# Editing a minibinder against a Streptomyces nuclear transport factor 2 family protein

The target is a nuclear transport factor 2 family protein from Streptomyces.

Target sequence: MTTFTEQDHGDLARLVGRFFRSLDERHFDEDWARAFFTDDIRGRSPVGDSRGRPAMLRQTAEAVGRFDRTQHMATDVLSAPAPDGRTATVTWNALMTHVHRDTTLKTRGPDADPVFTVGGHWRATVRRTPDGWRFQETSVDAVWTRGEPPLLGPAADGRREPPDGRPDPARR

Starting binder: DEEEDEDDEDREIMEEMKEIVEEIEEEYYKVKRKIAESDDDEEAEEYEEIAEELKEELDILYGLMYFFIII

Here is the predicted structure of the unmutated complex.
């Protein structure tokens, strides 16, 4: 086991940055999940956890895909080694901005706010692997929100957002 | 295997909550449409009260499900 160094802090900041960028790029496949998560990844929430790469991939793609487009920005990335020499904790502040799909806005009406924003605080456990650091556990607290959250159900005649992140050709 | 059982329970709970939210969303927006189309002020006021109650339920459920439906 190597000593936790300044390079590890930089590598973890890059992991966070690449992860957040990947959410907006929306190429969610098995390679993406392996690039960011351990095989035992756990996404924690107050109403339950997602466990393993397949579940995290599905949940992430579904959550991001509820929007036409997103922009995830991370700042104040802090990291510290755990006593086991194999893991570390990472925290960061997040500004997560989402633009609703046209079907959502059509359902809500002409006065609907097209933007939903979350100011969040992320906490993660990360693990060293032969290919670099990976998230082993993640959670996020919403510190504040602005706008309305996404619709969960399909609109009666709405169109579902493509999972690959391509904009709807009729995009506003 | 105990961890797998917990994962199935969590997923089932989330799916049930999503279904409840979807039903309330559908009713809420039906009521909002009736308000917009109504030409009877008294009827519109009755629908507005119903919409307010549905919106309060939605706000509670979104708060509980926040992480799973938003990233």

All structures and outcomes here are computed predictions, not experimental measurements.

## Val21 to Lys, Phe68 to Tyr

Would these edits be a step backward for the starting binder?

Yes, predicted binding worsens greatly. Binder Val21 originally rests on target Leu152, and Phe68 on target Ser45, Val47, Gly48, Asp49 and Gln59. The edited binder finds no reliable placement, perhaps because these sites resist added polarity. The start remains the parent, meaning the best design so far.

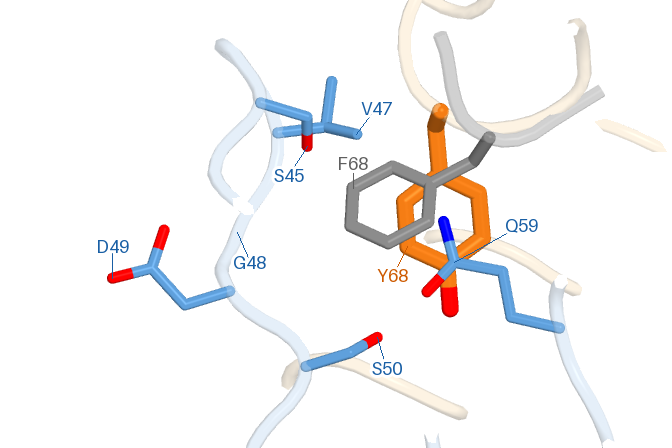
Phe68 to Tyr near target Ser45, Val47 and Gln59, with the old side chain gray, the new orange and target residues blue. Only one of the repeated predictions is pictured each time, with dashes for its possible hydrogen bonds; the text counts only contacts that most of the models share.

## Asp7 to Ser

How does this design bind compared with the parent?

About equally well, by prediction. Asp7 lies against target Arg51, which the shorter serine only grazes, so that contact seems dispensable. The parent stays.

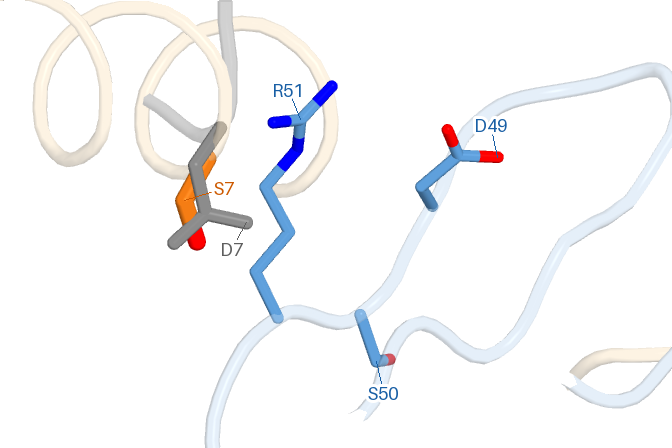
Asp7 to Ser beside target Arg51.

## Glu22 to Pro, Tyr29 to Gln, Phe67 to Trp, Phe68 to Leu

Is this design better, worse or a tie?

Far worse, as modelled, with no convincing bound arrangement. Proline may disrupt the first helix beside target Leu152, and tryptophan may crowd target Gly43, Ser45 and Val140, but no edit can be singled out. All are dropped.

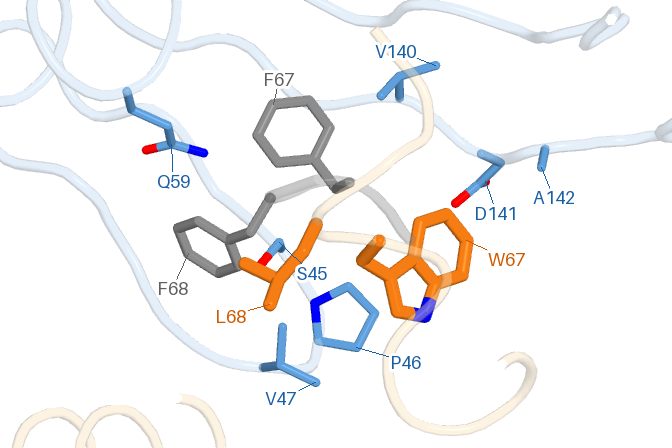
Phe67 to Trp and Phe68 to Leu near target Ser45, Val47 and Val140.

## Arg11 to Glu, Tyr29 to Trp, Lys55 to His, Tyr66 to Leu

Are these edits likely to strengthen binding?

No, they are predicted to weaken it. Glu11 gains a salt bridge to target Arg58, but His55 loses one to target Glu148. Trp29 lacks tyrosine's hydrogen bond to target Arg108, and Leu66 misses target Val118. The losses apparently outweigh the gain, and the parent stays.

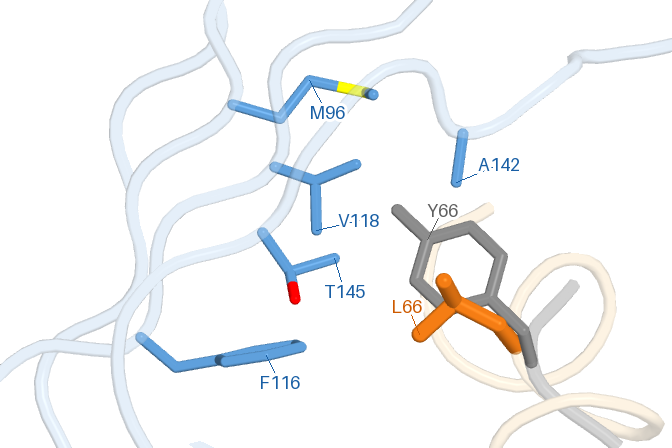
Tyr66 to Leu near target Val118 and Ala142.

## Tyr29 to Arg

Is binding worse or better with arginine here?

Much worse, by prediction, and the edit is discarded. Tyr29 touches target Thr107, Arg108 and Leu151 and hydrogen-bonds to that arginine. The variant has no dependable pose, plausibly because a positive charge replaces a well-fitted ring beside another positive charge.

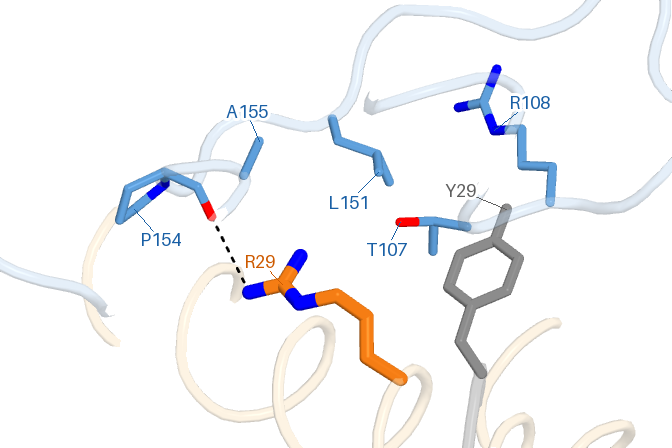
Tyr29 to Arg near target Thr107, Arg108 and Leu151.

## Tyr66 to Met, Ile71 to Phe

Would this pair set the binder back?

No, it is a predicted step forward, and this design becomes the parent. Met66 trades target Val118 and Ala142 for target Phe116. Phe71 keeps target Thr60 and Trp122 and newly reaches target Phe19 and Met56. The ring may fill this largely hydrophobic pocket better, though either edit could be responsible.

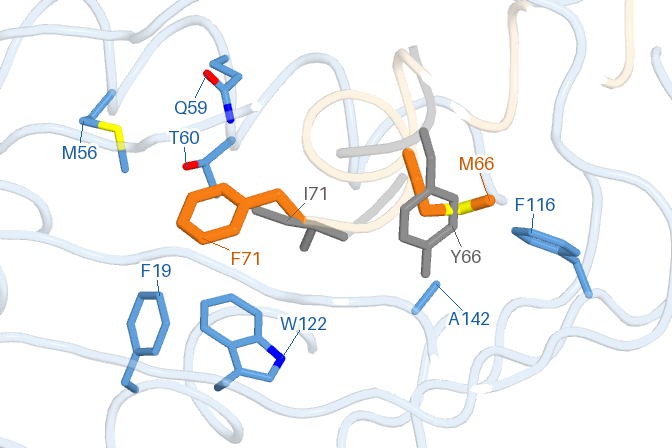
Ile71 to Phe and Tyr66 to Met among target Phe19, Met56, Phe116 and Trp122.

## Glu2 to Lys, Glu4 to Gln, Asp7 to Asn, Tyr29 to Glu

How does this design compare with the new parent?

It is predicted to bind far more weakly and is set aside. Binder positions 2 and 4 make no lasting contact either way, and Asn7 gains a hydrogen bond to the backbone of target Arg51. Glu29 holds none of tyrosine's contacts, making it the likeliest cause.

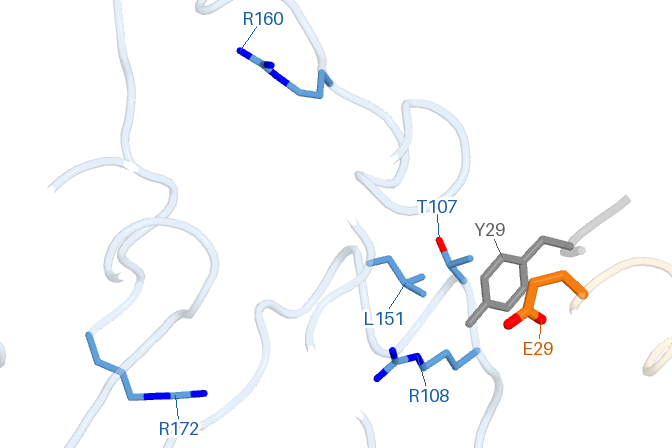
Tyr29 to Glu near target Arg108 and Leu151.

## Met14 to Ser, Glu25 to Val

Does this pair rate as better, worse or tied?

Far worse in the prediction, with no trustworthy placement, so neither edit stays. Met14 only brushes the target, whereas Glu25 hydrogen-bonds to the backbone of target Leu152 and Gly153. Valine's side chain cannot do that, and both replacements may destabilize the helix.

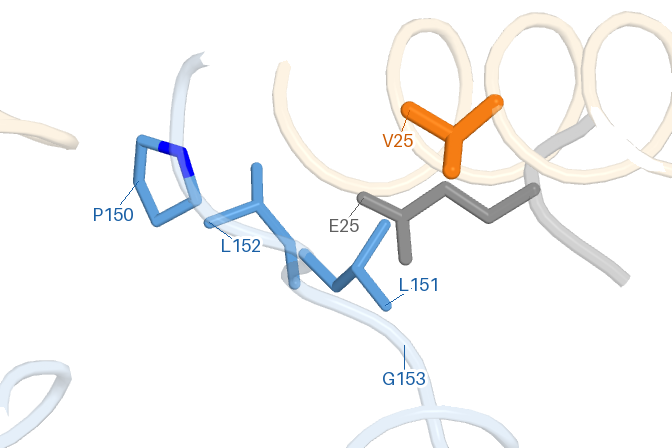
Glu25 to Val beside target Leu151, Leu152 and Gly153.

## Glu37 to Lys, Asp59 to Trp, Tyr62 to Phe, Leu64 to Phe

Is tighter binding likely with this set?

No, much weaker binding is expected, and the parent stays. In the parent, Asp59 sits near target Glu148, Tyr62 meets target Pro149, and Leu64 skims target Pro46 and Val47. Added bulk might crowd this face, but without a reliable new pose the contacts cannot settle the cause.

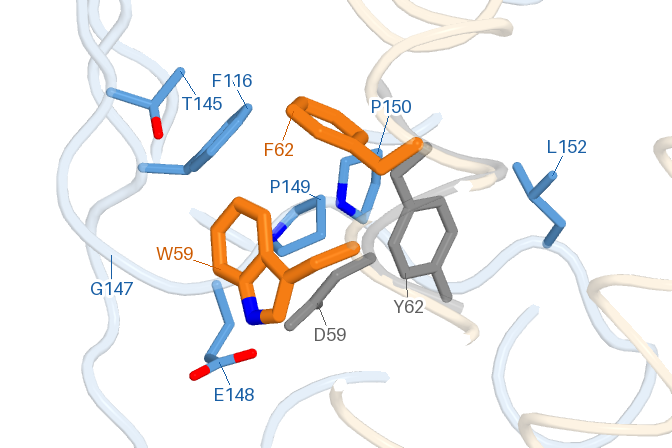
Tyr62 to Phe and Asp59 to Trp near target Glu148 and Pro149.

## Glu25 to Lys, Tyr62 to Lys, Phe68 to Glu, Phe71 to Trp

Does binding get worse or better here?

Predicted binding gets far worse, and the edits are dropped. No credible complex emerges. Charges replace rings that lay against target Pro149 and Val47, which is probably costly, although the edits at binder positions 25 and 71 may also contribute.

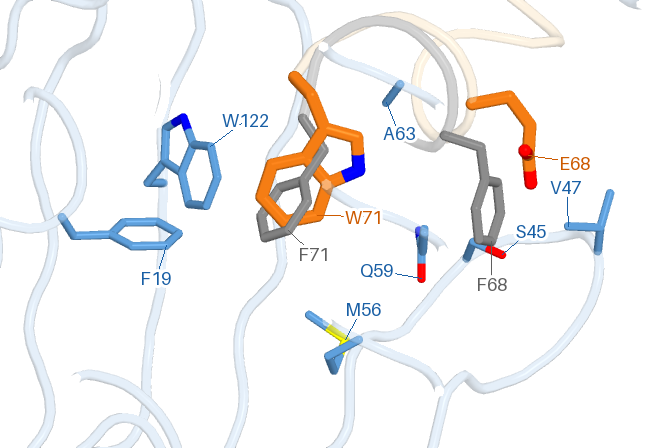
Phe71 to Trp and Phe68 to Glu near target Phe19, Val47 and Trp122.

## Arg11 to Glu, Met14 to Ile, Glu25 to Gln, Phe71 to Pro

Would these edits be a step backward?

No, predicted binding improves, and all are carried forward. Glu11 turns a like-charge encounter with target Arg58 into a salt bridge. Ile14 makes only glancing contacts, while Gln25 hydrogen-bonds to the backbone of target Pro150 and Leu152. Pro71 gives up the ring's pocket contacts for target Ala63 and Val64. The salt bridge may help, but Glu11 also appears in an earlier losing design, so credit stays with the set.

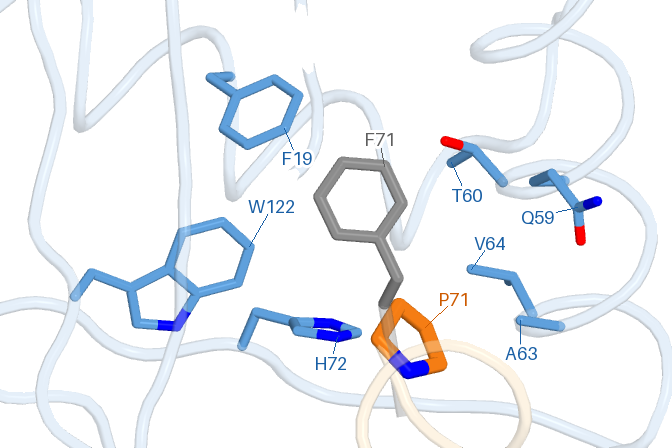
Phe71 to Pro near target Ala63, Val64 and His72.

## Glu26 to Gln, Phe67 to Gln

How does this design bind relative to its parent?

Much the same, as computed, so the parent stays. Position 26 has no stable contact before or after. Binder Gln67 still touches target Val140 and adds a hydrogen bond to the backbone of target Arg44, which may offset losing the ring.

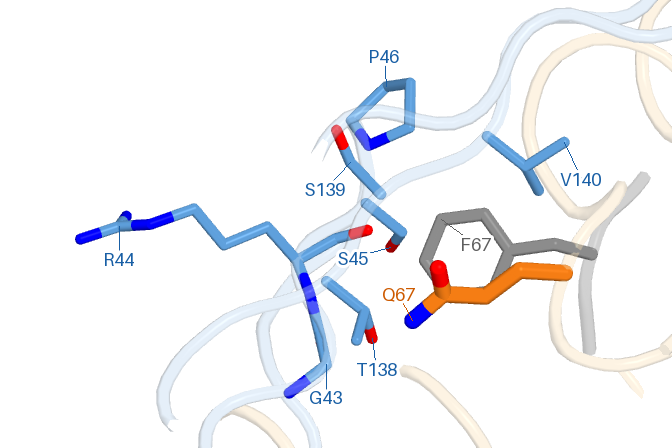
Binder Phe67 to Gln near target Arg44, Ser45 and Val140.

## Tyr62 to Val, Ile69 to Asp

Is this pair a win, a loss or a tie?

A large predicted loss, and it is not kept. Val62 still meets target Pro149, but Asp69 loses isoleucine's contact with target Pro150 and its backbone hydrogen bond to target Arg66. A charge in this nonpolar spot is the likelier problem.

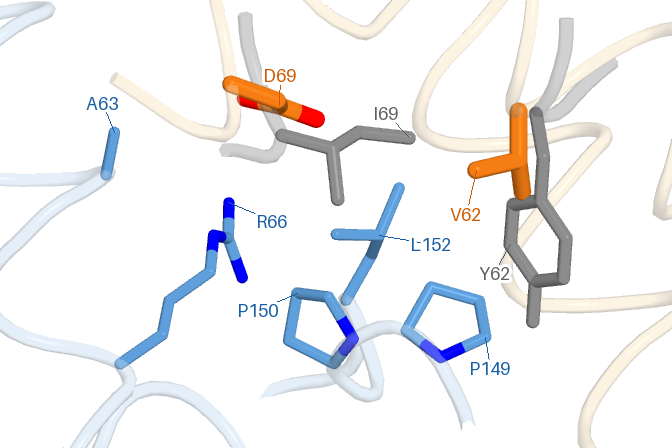
Ile69 to Asp and Tyr62 to Val near target Arg66, Pro149 and Pro150.

## Glu15 to Gln, Lys18 to His, Gln25 to Glu, Ile69 to Val

Should these edits strengthen binding?

No, they are predicted to weaken it sharply, and the parent stays. The binder shifts, positions 15 and 18 lose their hydrogen bonds to target Gln59, and His18 lacks lysine's salt bridge to target Glu62. Val69 leaves target Arg66 and Pro150. Earlier parents carry Glu25, so the other edits seem more suspect.

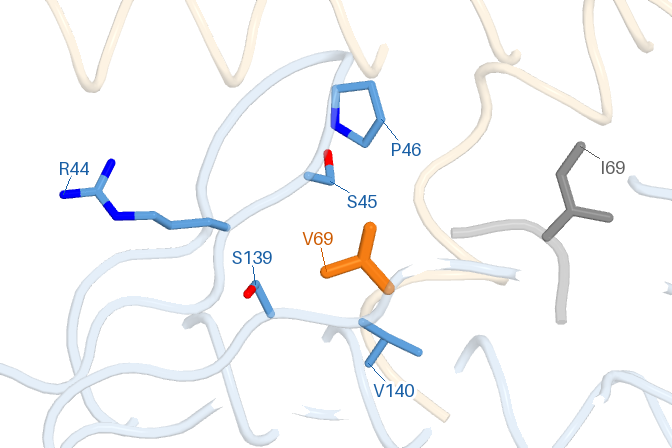
Ile69 to Val near target Ser45 and Val140, with the old binder laid onto the new pose.

## Ile70 to Thr

Is binding worse or better with threonine?

Neither: the prediction is about level, and isoleucine stays. Ile70 touches target His98 and Phe116, while Thr70 touches target Phe67, Phe116 and Pro150. The similarly branched threonine seems to find equivalent packing.

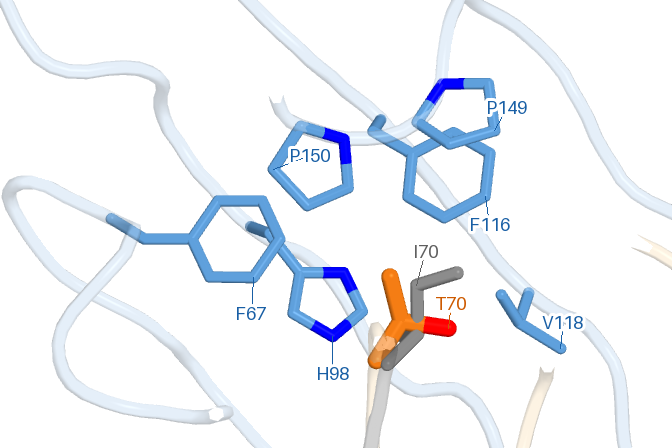
Ile70 to Thr among target Phe67, His98, Phe116 and Pro150.

## Gln25 to Phe

Would phenylalanine set the binder back?

Yes, modelled binding falls steeply, and glutamine stays. The ring lies against target Arg108, Glu148, Pro149 and Leu151 but forfeits the hydrogen bonds to the backbone of target Pro150 and Leu152. Binder Tyr29 also loses target Leu151. Broader packing apparently cannot replace those interactions.

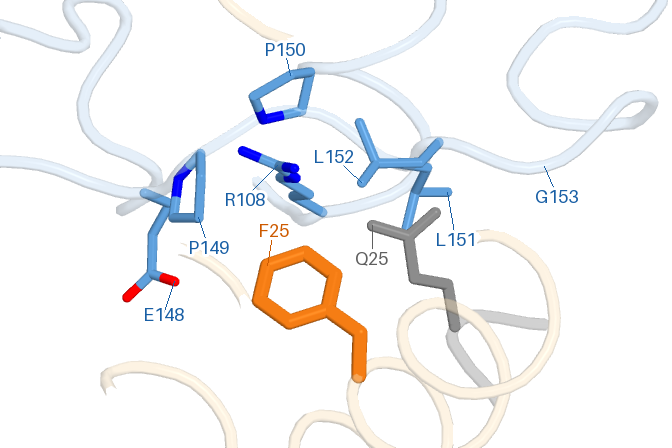
Gln25 to Phe near target Arg108, Pro150, Leu151 and Leu152.

## Glu22 to Ala

How does the alanine design bind compared with the parent?

More tightly, by prediction, and the edit is kept. Glu22 touches target Leu152 and Gly153 without forming a salt bridge. Ala22 retains the leucine contact, and binder Ile70 gains target Met96. Alanine may help by favoring the helix and removing a charge beside a hydrophobic side chain.

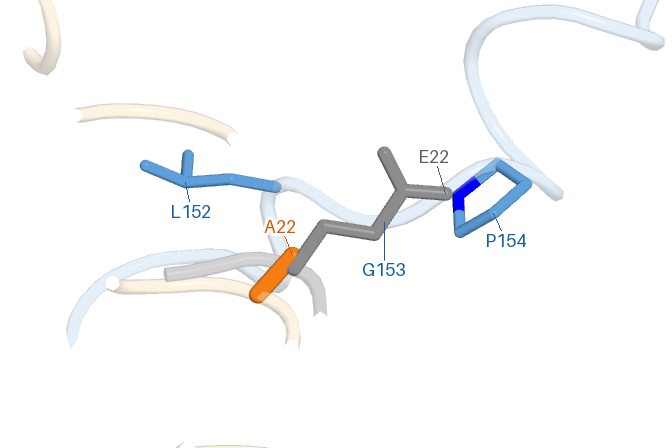
Glu22 to Ala beside target Leu152 and Gly153.

## What does this target want from a binder?

The best design combines Arg11 to Glu, Met14 to Ile, Glu22 to Ala, Glu25 to Gln, Tyr66 to Met and Ile71 to Pro. It is predicted to bind far better than the start.

Final binder: DEEEDEDDEDEEIIEEMKEIVAEIQEEYYKVKRKIAESDDDEEAEEYEEIAEELKEELDILYGLMMFFIIP

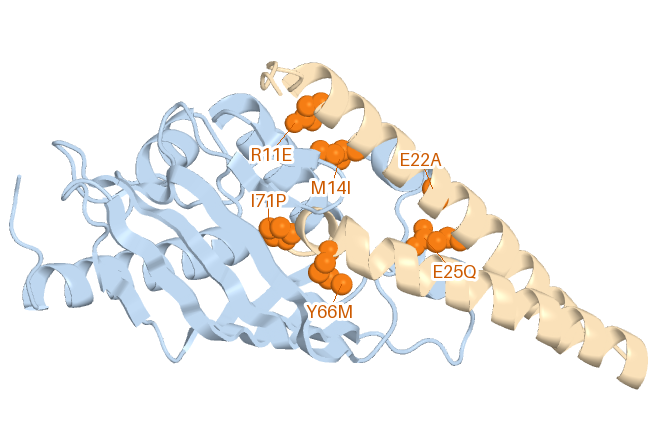
The final complex, with the target pale blue, the binder pale orange and side chains that differ from the start as orange spheres.

On the binder's first helix, single edits give the clearest evidence. The predictions favor tyrosine at 29 against target Arg108 and Leu151, a side chain such as glutamine at 25 that hydrogen-bonds to the target backbone, and alanine at 22 beside target Leu152.

Grouped edits suggest, less firmly, keeping hydrophobic Val21, Phe68 and Ile69, along with salt bridges from binder Glu11, Lys18 and Lys55 to target Arg58, Glu62 and Glu148, respectively. Binder positions 7, 67 and 70 tolerate serine, glutamine and threonine, respectively, and improved designs carry either phenylalanine or proline at 71.

The predictions disfavor replacing Tyr29 or putting a ring at 25, and probably also proline within the first helix and charges at 21, 68 or 69.